# Reading a Binder Interface, Mutation by Mutation

The target, an NAD(P)H-dependent oxidoreductase from Brachyspira (possibly one domain of it): MKILLIFAHSHWKDSKVNSKLLQSIKDFDNVTIHNLSDIYNENKISKDNIKDEIELLKKSDKIIFQFPLYWFSTPSILKEWQDTVLSALLHSDDNKFLEGKSFQIITTTGGDKSHYDSLEFDINSLLSPITSSFKHFGLNIEDTLCFYGNKEDSIDLNEYHKCFK

The starting binder, a 77-residue minibinder: SKMSDEEIIEILKEAQKIFLNYQKSLLERKEKNGDDNYEFRKKYYKLSQKAIRELFKQNKDGEISPEELYKIMMGES

Computed backbone of the complex, before any changes:
């Protein structure tokens, strides 16, 4: 199964959790690590870039968004990706290739799980505008995996790696 | 260096103001251009604002500390 990991993190090399997660999969032959924050320095995605992004999607069986959760939101470059790439696919005559692929969110937080559990809604509800967009294109939505509390020593790498099988 | 509770809350209030202004300008840009992503952006704005208001209320009620609120909103991971 070919997996496209769309990763966004402005300071990922200095991160505790995300740098460890990426390091653990760097040698997976079936995974393309596509780091938007390194590629698109100015938070802009051109029309030529959009074509390249669509070709990556075509080659993949599963798409994963991975990002730290800031202000209950994605990093800005990932918003730009959605605004440009998904918009282009919506207006394209050639978007049926998305049907039957899988989509999953993997996110990380600075706050402990109990703080998010105290809210009146779960993390899946908060992220539903993203998952609903991919569901609209006919992708199968897998459950969100969340790593809470910025605790790199307590990361369950087995759970993370299951997303890449 | 360790920030005081007052310093933490002031930073969070200023960051919230910047975040709200950014979201507002983004929605105005999307609406003006007739962008299909306007409804998607509007949903993000609404959900994020609801979550933020709830956590600030928990801080005001003493259920979470200013440091905990900072970790939730801006903690690097």

The binder meets the target with three helices and a C-terminal tail. On the target, the centre of the site is a loop carrying Tyr70, Trp71, Phe72 and Ser73. To one side lies a helical surface with Ser125, Leu126 and Pro129; to another, a glycine loop (Gly110, Gly111) leads to His115 and Tyr116. In the starting model, binder Phe19, Ile52 and Phe56 rest against target Trp71, while binder Arg41 forms a salt bridge with target Asp83.

The structures are models, and the effect of each mutation is computed from interface scores, not measured in an experiment.

## p.Leu12Gly

Q: Binder Leu12, on helix 1, only grazes target Trp71. What happens when its side chain is removed?

A: The design ranks lower, and the incumbent stays. The model no longer settles on a reliable placement, so no new contacts can be read. Losing a nonpolar side chain near an aromatic residue probably hurts, even where the contact looks slight.

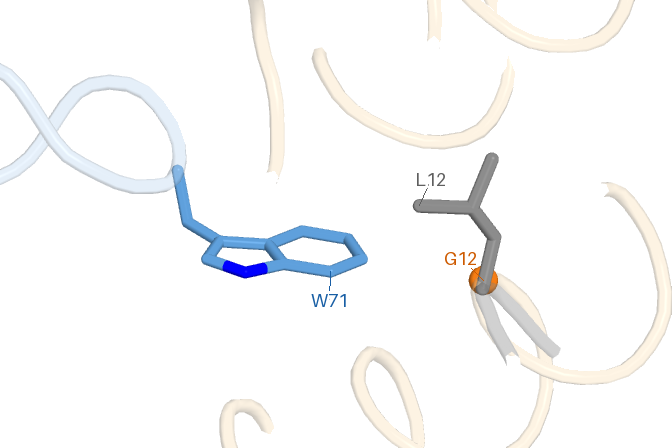
Binder p.Leu12Gly laid onto the earlier design's pose, with the old side chain gray, the new one orange and target Trp71 blue. Only one of the repeated predictions is pictured each time, with dashes for its possible hydrogen bonds; the text counts only contacts that most of the models share.

## p.Gln23Asn/p.Arg41Gln/p.Lys71Asp/p.Ile72Met

Q: Binder Gln23 has no steady contact, Arg41 pairs with target Asp83, Lys71 brushes Gly110 and Gly111, and Ile72 sits on His115 and Tyr116. What do the four mutations do together?

A: Predicted affinity increases, and this design becomes the incumbent. Gln41 gives up the salt bridge and Asn23 still touches nothing steadily. Asp71 rests on target Gly110, while Met72 keeps both its neighbours and adds a hydrogen bond from its backbone to Tyr116. Met72's long nonpolar side chain may suit this aromatic corner, but the four effects cannot be separated.

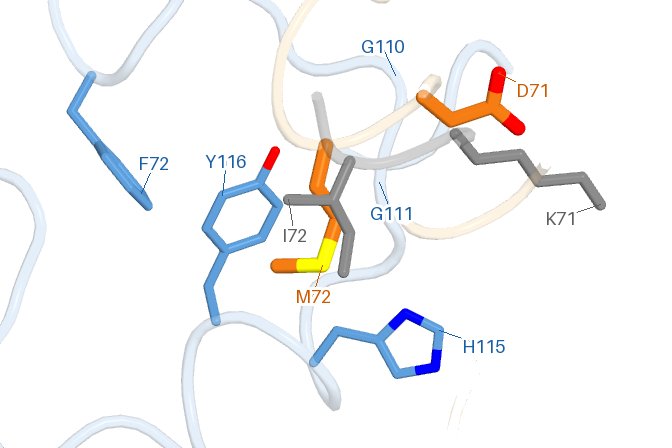
Binder p.Ile72Met and p.Lys71Asp, with target Phe72, Gly110, Gly111, His115 and Tyr116.

## p.Phe19Tyr/p.Leu47Trp/p.Ala51Phe

Q: Binder Phe19 lies on target Trp71, Leu47 on Phe121, and Ala51 on Phe72 and Phe121. Is there room for more bulk and one more hydroxyl?

A: This design ranks far lower, so the incumbent stays. Its placement is not reliable enough to list new contacts. Two much larger side chains on helix 2 may crowd the surface, though the set does not show which mutation matters most.

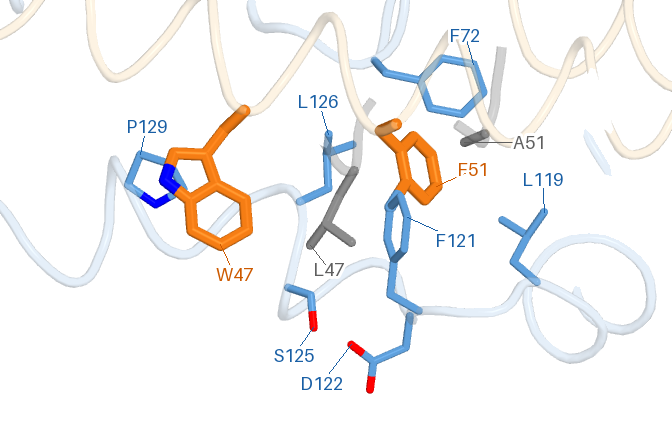
Binder p.Ala51Phe and p.Leu47Trp, with target Phe72, Leu119, Phe121, Asp122, Ser125, Leu126 and Pro129.

## p.Asn37Gly

Q: Binder Asn37, near the start of helix 2, has no steady contact in the incumbent. Can it be reduced to glycine?

A: Predicted affinity decreases, and the incumbent is kept. Gly37 just reaches target Asp83. Nearby, binder Asp36 gains His91, Lys43 and Leu47 gain Pro129, and Phe40 loses Ser132. These contacts do not explain the drop; the loss of a polar side chain is one possible factor.

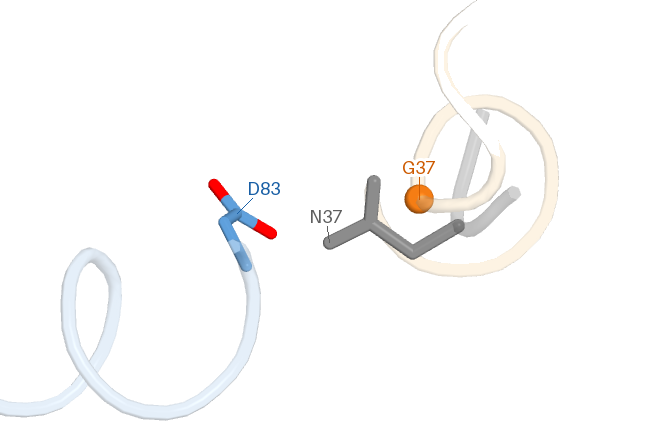
Binder p.Asn37Gly, the old binder laid onto the new pose, with target Asp83.

## p.Asp36Pro

Q: Binder Asp36, in the loop before helix 2, barely meets target Leu90. What does proline do here?

A: The design ranks far higher and becomes the incumbent. Pro36 now rests on target His136. The Asn37 side chain hydrogen-bonds to the backbone of Pro129, Phe40 reaches Ser128, and Gln41 reaches Pro129, while Ala51 loses Phe121. Replacing a charge with a compact nonpolar side chain probably suits this edge of the site.

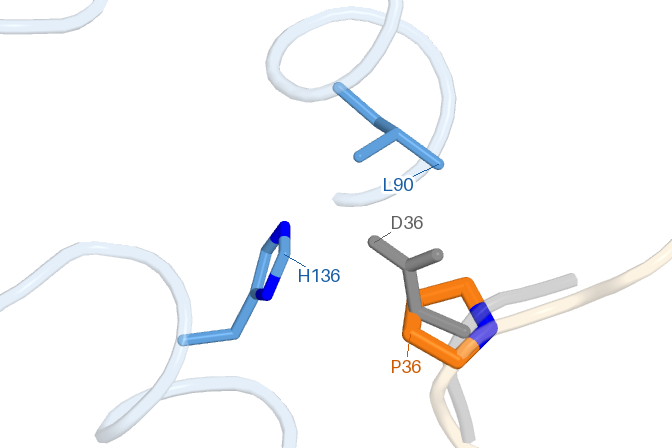
Binder p.Asp36Pro, with target Leu90 and His136.

## p.Phe40Tyr/p.Tyr44Leu/p.Ala51Phe/p.Ile64Leu

Q: Binder Phe40 sits on target Ser128, Pro129 and Ser132. Tyr44 touches Phe72, Ser73, Leu126 and Pro129, and its side chain hydrogen-bonds to the backbone of Trp71. Ala51 lies on Phe72, and Ile64 skims His115. How does the combination fare?

A: Predicted affinity decreases sharply, and the incumbent stands. Leu44 keeps only Leu126. Phe51 spreads over Phe72, Leu119, Phe121 and Leu126, Leu64 settles on His115, and Tyr40 loses Ser128. Leucine cannot replace tyrosine's hydroxyl or its aromatic ring, which may contribute, but four mutations share the result.

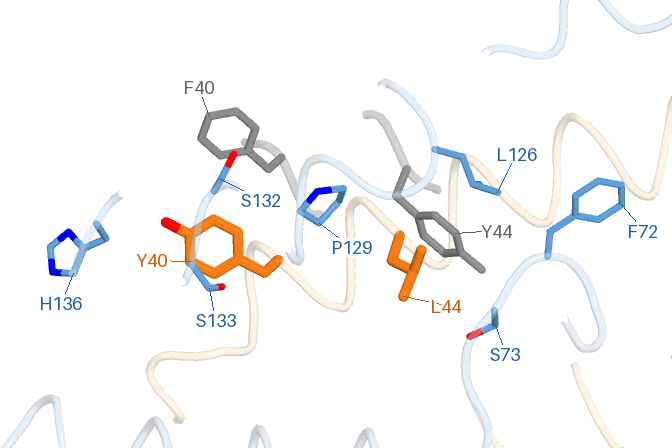
Binder p.Tyr44Leu and p.Phe40Tyr, with target Phe72, Ser73, Leu126, Pro129, Ser132, Ser133 and His136.

## p.Lys30Met

Q: Binder Lys30, on helix 1, has no steady contact with the target. Does it matter if its charge goes?

A: The design ranks lower, leaving the incumbent in place. Met30 touches nothing either. Elsewhere, binder Lys50 gains Glu120, Gln58 gains a hydrogen bond to Ser118, and Ile64 gains His115, while Tyr22 loses Lys79, Pro36 loses His136, and Asn37 loses its bond to the Pro129 backbone. The contacts offer no clear reason.

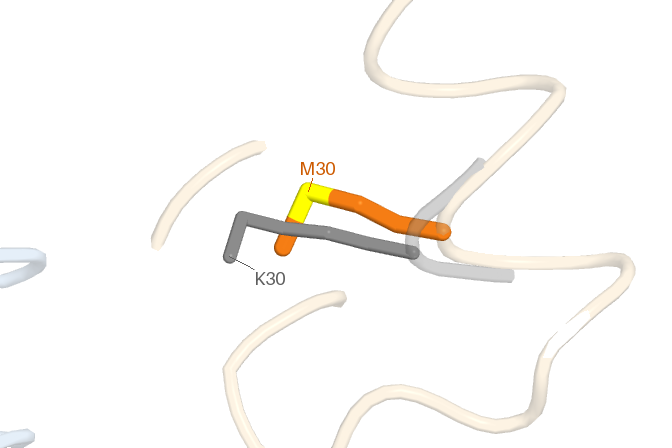
Binder p.Lys30Met, with no target residue close enough to be drawn.

## p.Met72Asn

Q: Binder Met72 covers target His115 and Tyr116, and its backbone hydrogen-bonds to Tyr116. What if the side chain becomes short and polar?

A: This design ranks far lower than the incumbent, which remains. Asn72 still touches His115 and forms a hydrogen bond to Tyr116, so a polar contact is present. It probably does not make up for the nonpolar surface lost beside two aromatic residues.

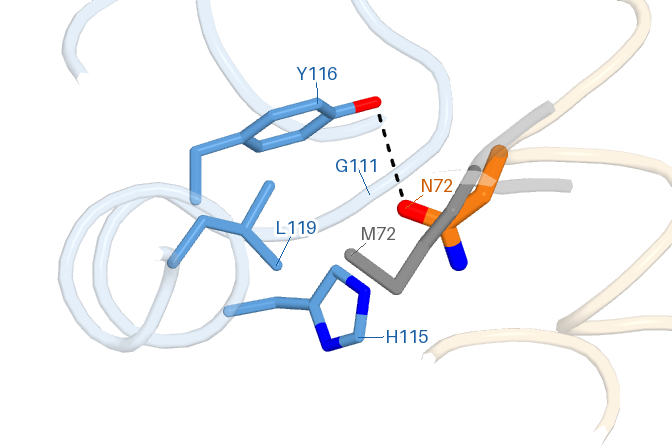
Binder p.Met72Asn, with target Gly111, His115, Tyr116 and Leu119.

## p.Glu76Arg

Q: Binder Glu76, in the C-terminal tail, touches target His9 and His11 and hydrogen-bonds to His11. What does reversing its charge do?

A: Predicted affinity increases, and the design becomes the incumbent. Arg76 keeps only the contact with His11. Binder Ser48 gains Phe72, Phe56 gains Trp71, and Met72 gains Gly111, but two backbone hydrogen bonds are lost: Met72 to Tyr116 and Ser77 to Asn18. The local contacts do not explain the gain; the change of charge may play a part.

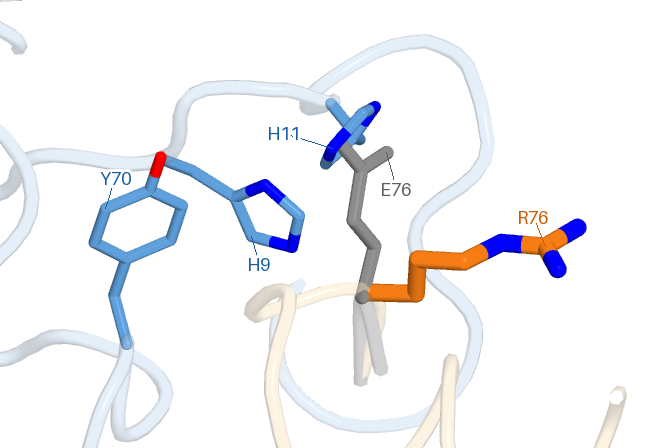
Binder p.Glu76Arg, with target His9, His11 and Tyr70.

## p.Phe40His/p.Gln58Tyr/p.Arg76Lys/p.Ser77His

Q: Binder Phe40 covers target Ser128, Pro129 and Ser132, Gln58 brushes Ser118 and Leu119, and Arg76 lies on His11. Ser77 touches Val17, hydrogen-bonds to Thr108, and holds Ser15, Val17 and Asn18 through its backbone. Do larger groups at 58 and 77 help in this set?

A: The design ranks lower, and the incumbent stays. Yet His77 keeps its bonds and spreads over Pro68, Thr108, Thr109, Gly110 and Asn150. His40 adds a hydrogen bond to Ser128, Tyr58 bonds to Ser118, and Lys76 still meets His11. Binder Gln41, Phe56 and Met72 lose Pro129, Trp71 and His115 respectively. Those losses may outweigh the additions, but no single mutation can be blamed.

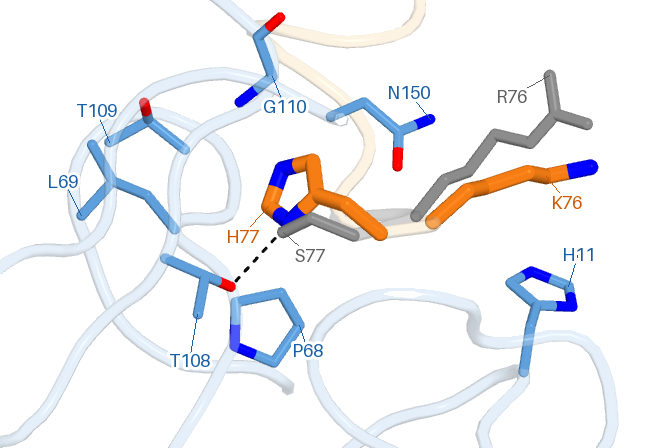
Binder p.Ser77His and p.Arg76Lys, with target His11, Pro68, Leu69, Thr108, Thr109, Gly110 and Asn150.

## p.Tyr44Asn

Q: Binder Tyr44 touches target Phe72, Ser73, Leu126 and Pro129, with its side chain hydrogen-bonded to the Trp71 backbone. Can a smaller polar residue stand in?

A: Predicted affinity falls steeply, and the incumbent is unchanged. Asn44 makes hydrogen bonds to Ser73 and Lys79 but otherwise rests only on Pro129. With this mutation alone, the likely reason is the loss of a large aromatic side chain from a largely nonpolar pocket.

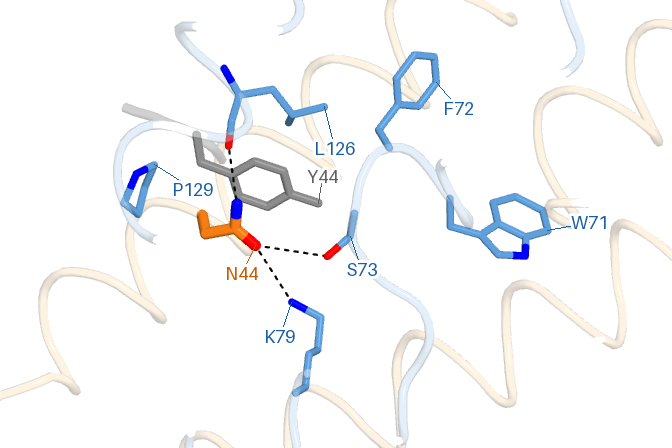
Binder p.Tyr44Asn, with target Trp71, Phe72, Ser73, Lys79, Leu126 and Pro129.

## p.Ile52Val

Q: Binder Ile52, on helix 2, lies against target Trp71 and Phe72. Does trimming one carbon matter?

A: The design ranks far lower, and the incumbent holds. Val52 meets the same two residues. Further off, Asn37 and Gln41 lose contacts with Pro129, and Lys43 loses its hydrogen bond to Ser125. The smaller side chain may fill the space beside the aromatic pair less well.

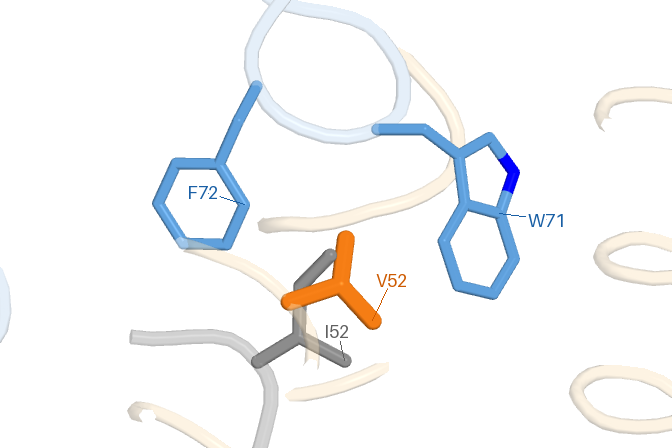
Binder p.Ile52Val, with target Trp71 and Phe72.

## p.Phe19Tyr

Q: Binder Phe19 rests on target Trp71. What does a hydroxyl do when added by itself?

A: Predicted affinity decreases sharply, so the incumbent stays. Tyr19 still lies on Trp71, but Asn37, Gln41 and Lys43 lose the same contacts as in the previous design, and binder Glu54 comes near the like-charged Glu120. The added polar group probably sits poorly in a nonpolar contact.

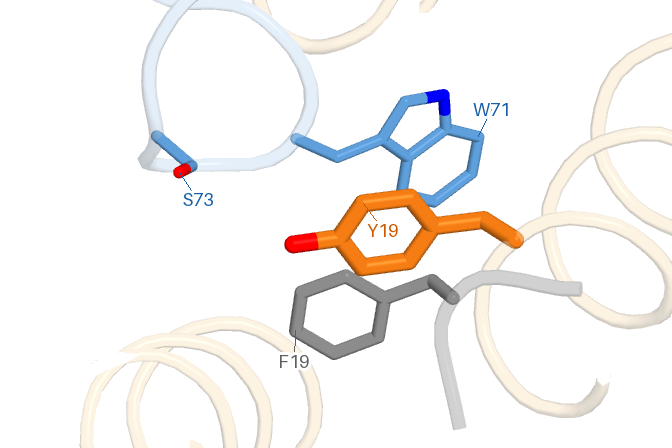
Binder p.Phe19Tyr, with target Trp71 and Ser73.

## p.Leu12Phe/p.Phe40Tyr/p.Tyr70Phe/p.Ser77Asn

Q: Binder Leu12 grazes target Trp71, Phe40 covers Ser128, Pro129 and Ser132, and the binder's own Tyr70 skims His11. Ser77 holds Ser15, Val17, Asn18 and Thr108. What follows when all four change?

A: This design ranks far lower; the incumbent is retained. Phe12 lies more fully on Trp71, Tyr40 keeps its three neighbours, and Phe70 loses its slight contact. Asn77 keeps its bonds and adds others to Lys16 and to the backbones of Thr109 and Gly149. Binder Phe56 and Met74 let go of Trp71, which may cost nonpolar contact, though the cause cannot be assigned to one mutation.

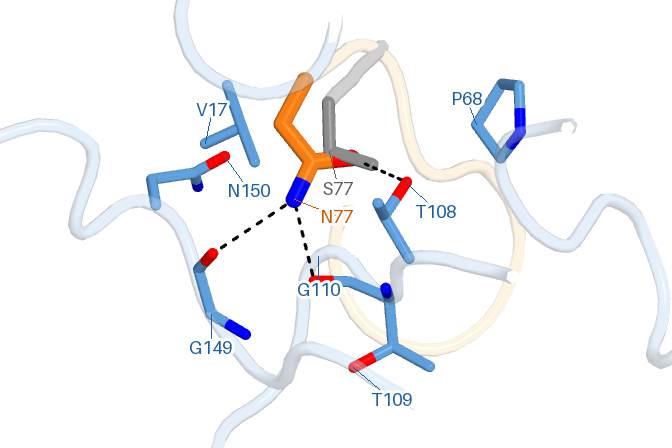
Binder p.Ser77Asn, with target Val17, Pro68, Thr108, Thr109, Gly110, Gly149 and Asn150.

## p.Phe40Tyr/p.Ser48Ala/p.Met73Leu

Q: Binder Phe40 again covers target Ser128, Pro129 and Ser132, and Ser48 touches Phe72. Met73 lies on Trp71 and Phe72, with a backbone-to-backbone hydrogen bond to Trp71. What do these three changes do?

A: Predicted affinity increases, and the design becomes the incumbent. All three new residues keep the old contacts, while binder Leu47 gains Leu126 and Ser77 gains Asn150. Removing a hydroxyl at 48 may suit Phe72, but the credit belongs to the set.

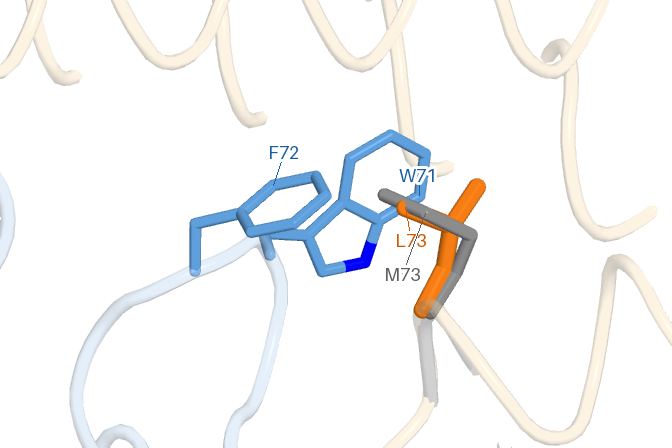
Binder p.Met73Leu, with target Trp71 and Phe72.

## p.Lys13Arg/p.Pro36Ile/p.Tyr40Phe/p.Tyr44Asn

Q: Binder Lys13 has no steady contact, Pro36 grazes target His136, and Tyr40 covers Ser128, Pro129 and Ser132. Tyr44 has the same contacts as before. How does this set compare?

A: The design ranks far lower, and the incumbent stays. Arg13 touches nothing steadily, Ile36 reaches Leu90 and His136, and Phe40 shifts to Pro129 and Ser133. Asn44 hydrogen-bonds to Ser73 and the Leu126 backbone but loses Phe72. Loss of the aromatic ring at 44 is a likely contributor, since that mutation also ranks far lower alone.

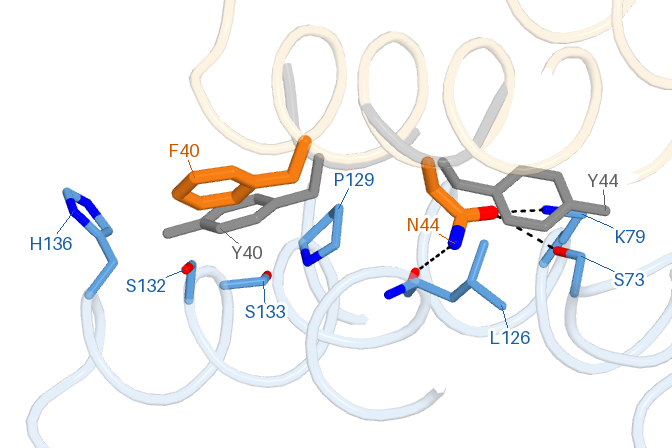
Binder p.Tyr44Asn and p.Tyr40Phe, the old binder laid onto the new pose, with target Ser73, Lys79, Leu126, Pro129, Ser132, Ser133 and His136.

## The final design

The overall best is the p.Phe40Tyr/p.Ser48Ala/p.Met73Leu design, which also carries the mutations kept earlier. It ranks far higher than the start: SKMSDEEIIEILKEAQKIFLNYNKSLLERKEKNGDPNYEYQKKYYKLAQKAIRELFKQNKDGEISPEELYDMLMGRS

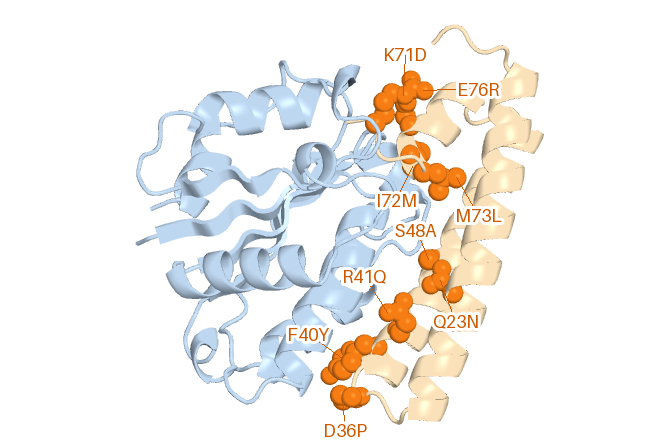
The whole final complex, target pale blue and binder pale orange, with the side chains that differ from the start as orange spheres.

## What this target wants from a binder

The predictions favor a nonpolar, closely fitted core around target Trp71 and Phe72. Single mutations support Phe at binder position 19, Ile at 52 and Tyr at 44, where the ring and the hydrogen bond to the Trp71 backbone go together. Leu12 is better kept than cut to glycine. Met72 is favored over Asn beside His115 and Tyr116; its edge over Ile comes only from a combined set.

At the edges, Pro36 is strongly favored over Asp, Asn37 over Gly, and Arg76 over Glu. Lys30 is better kept than changed to Met, for reasons the contacts do not show.

Other positions stay open. Tyr40 appears in both higher- and lower-ranking sets, Ala48 and Leu73 rise only together with it, and larger residues at 51 and 77 appear only in sets that rank lower.

What to avoid is trading nonpolar surface for a polar group at the core, even when new hydrogen bonds appear, and assuming that more contacts mean a higher rank.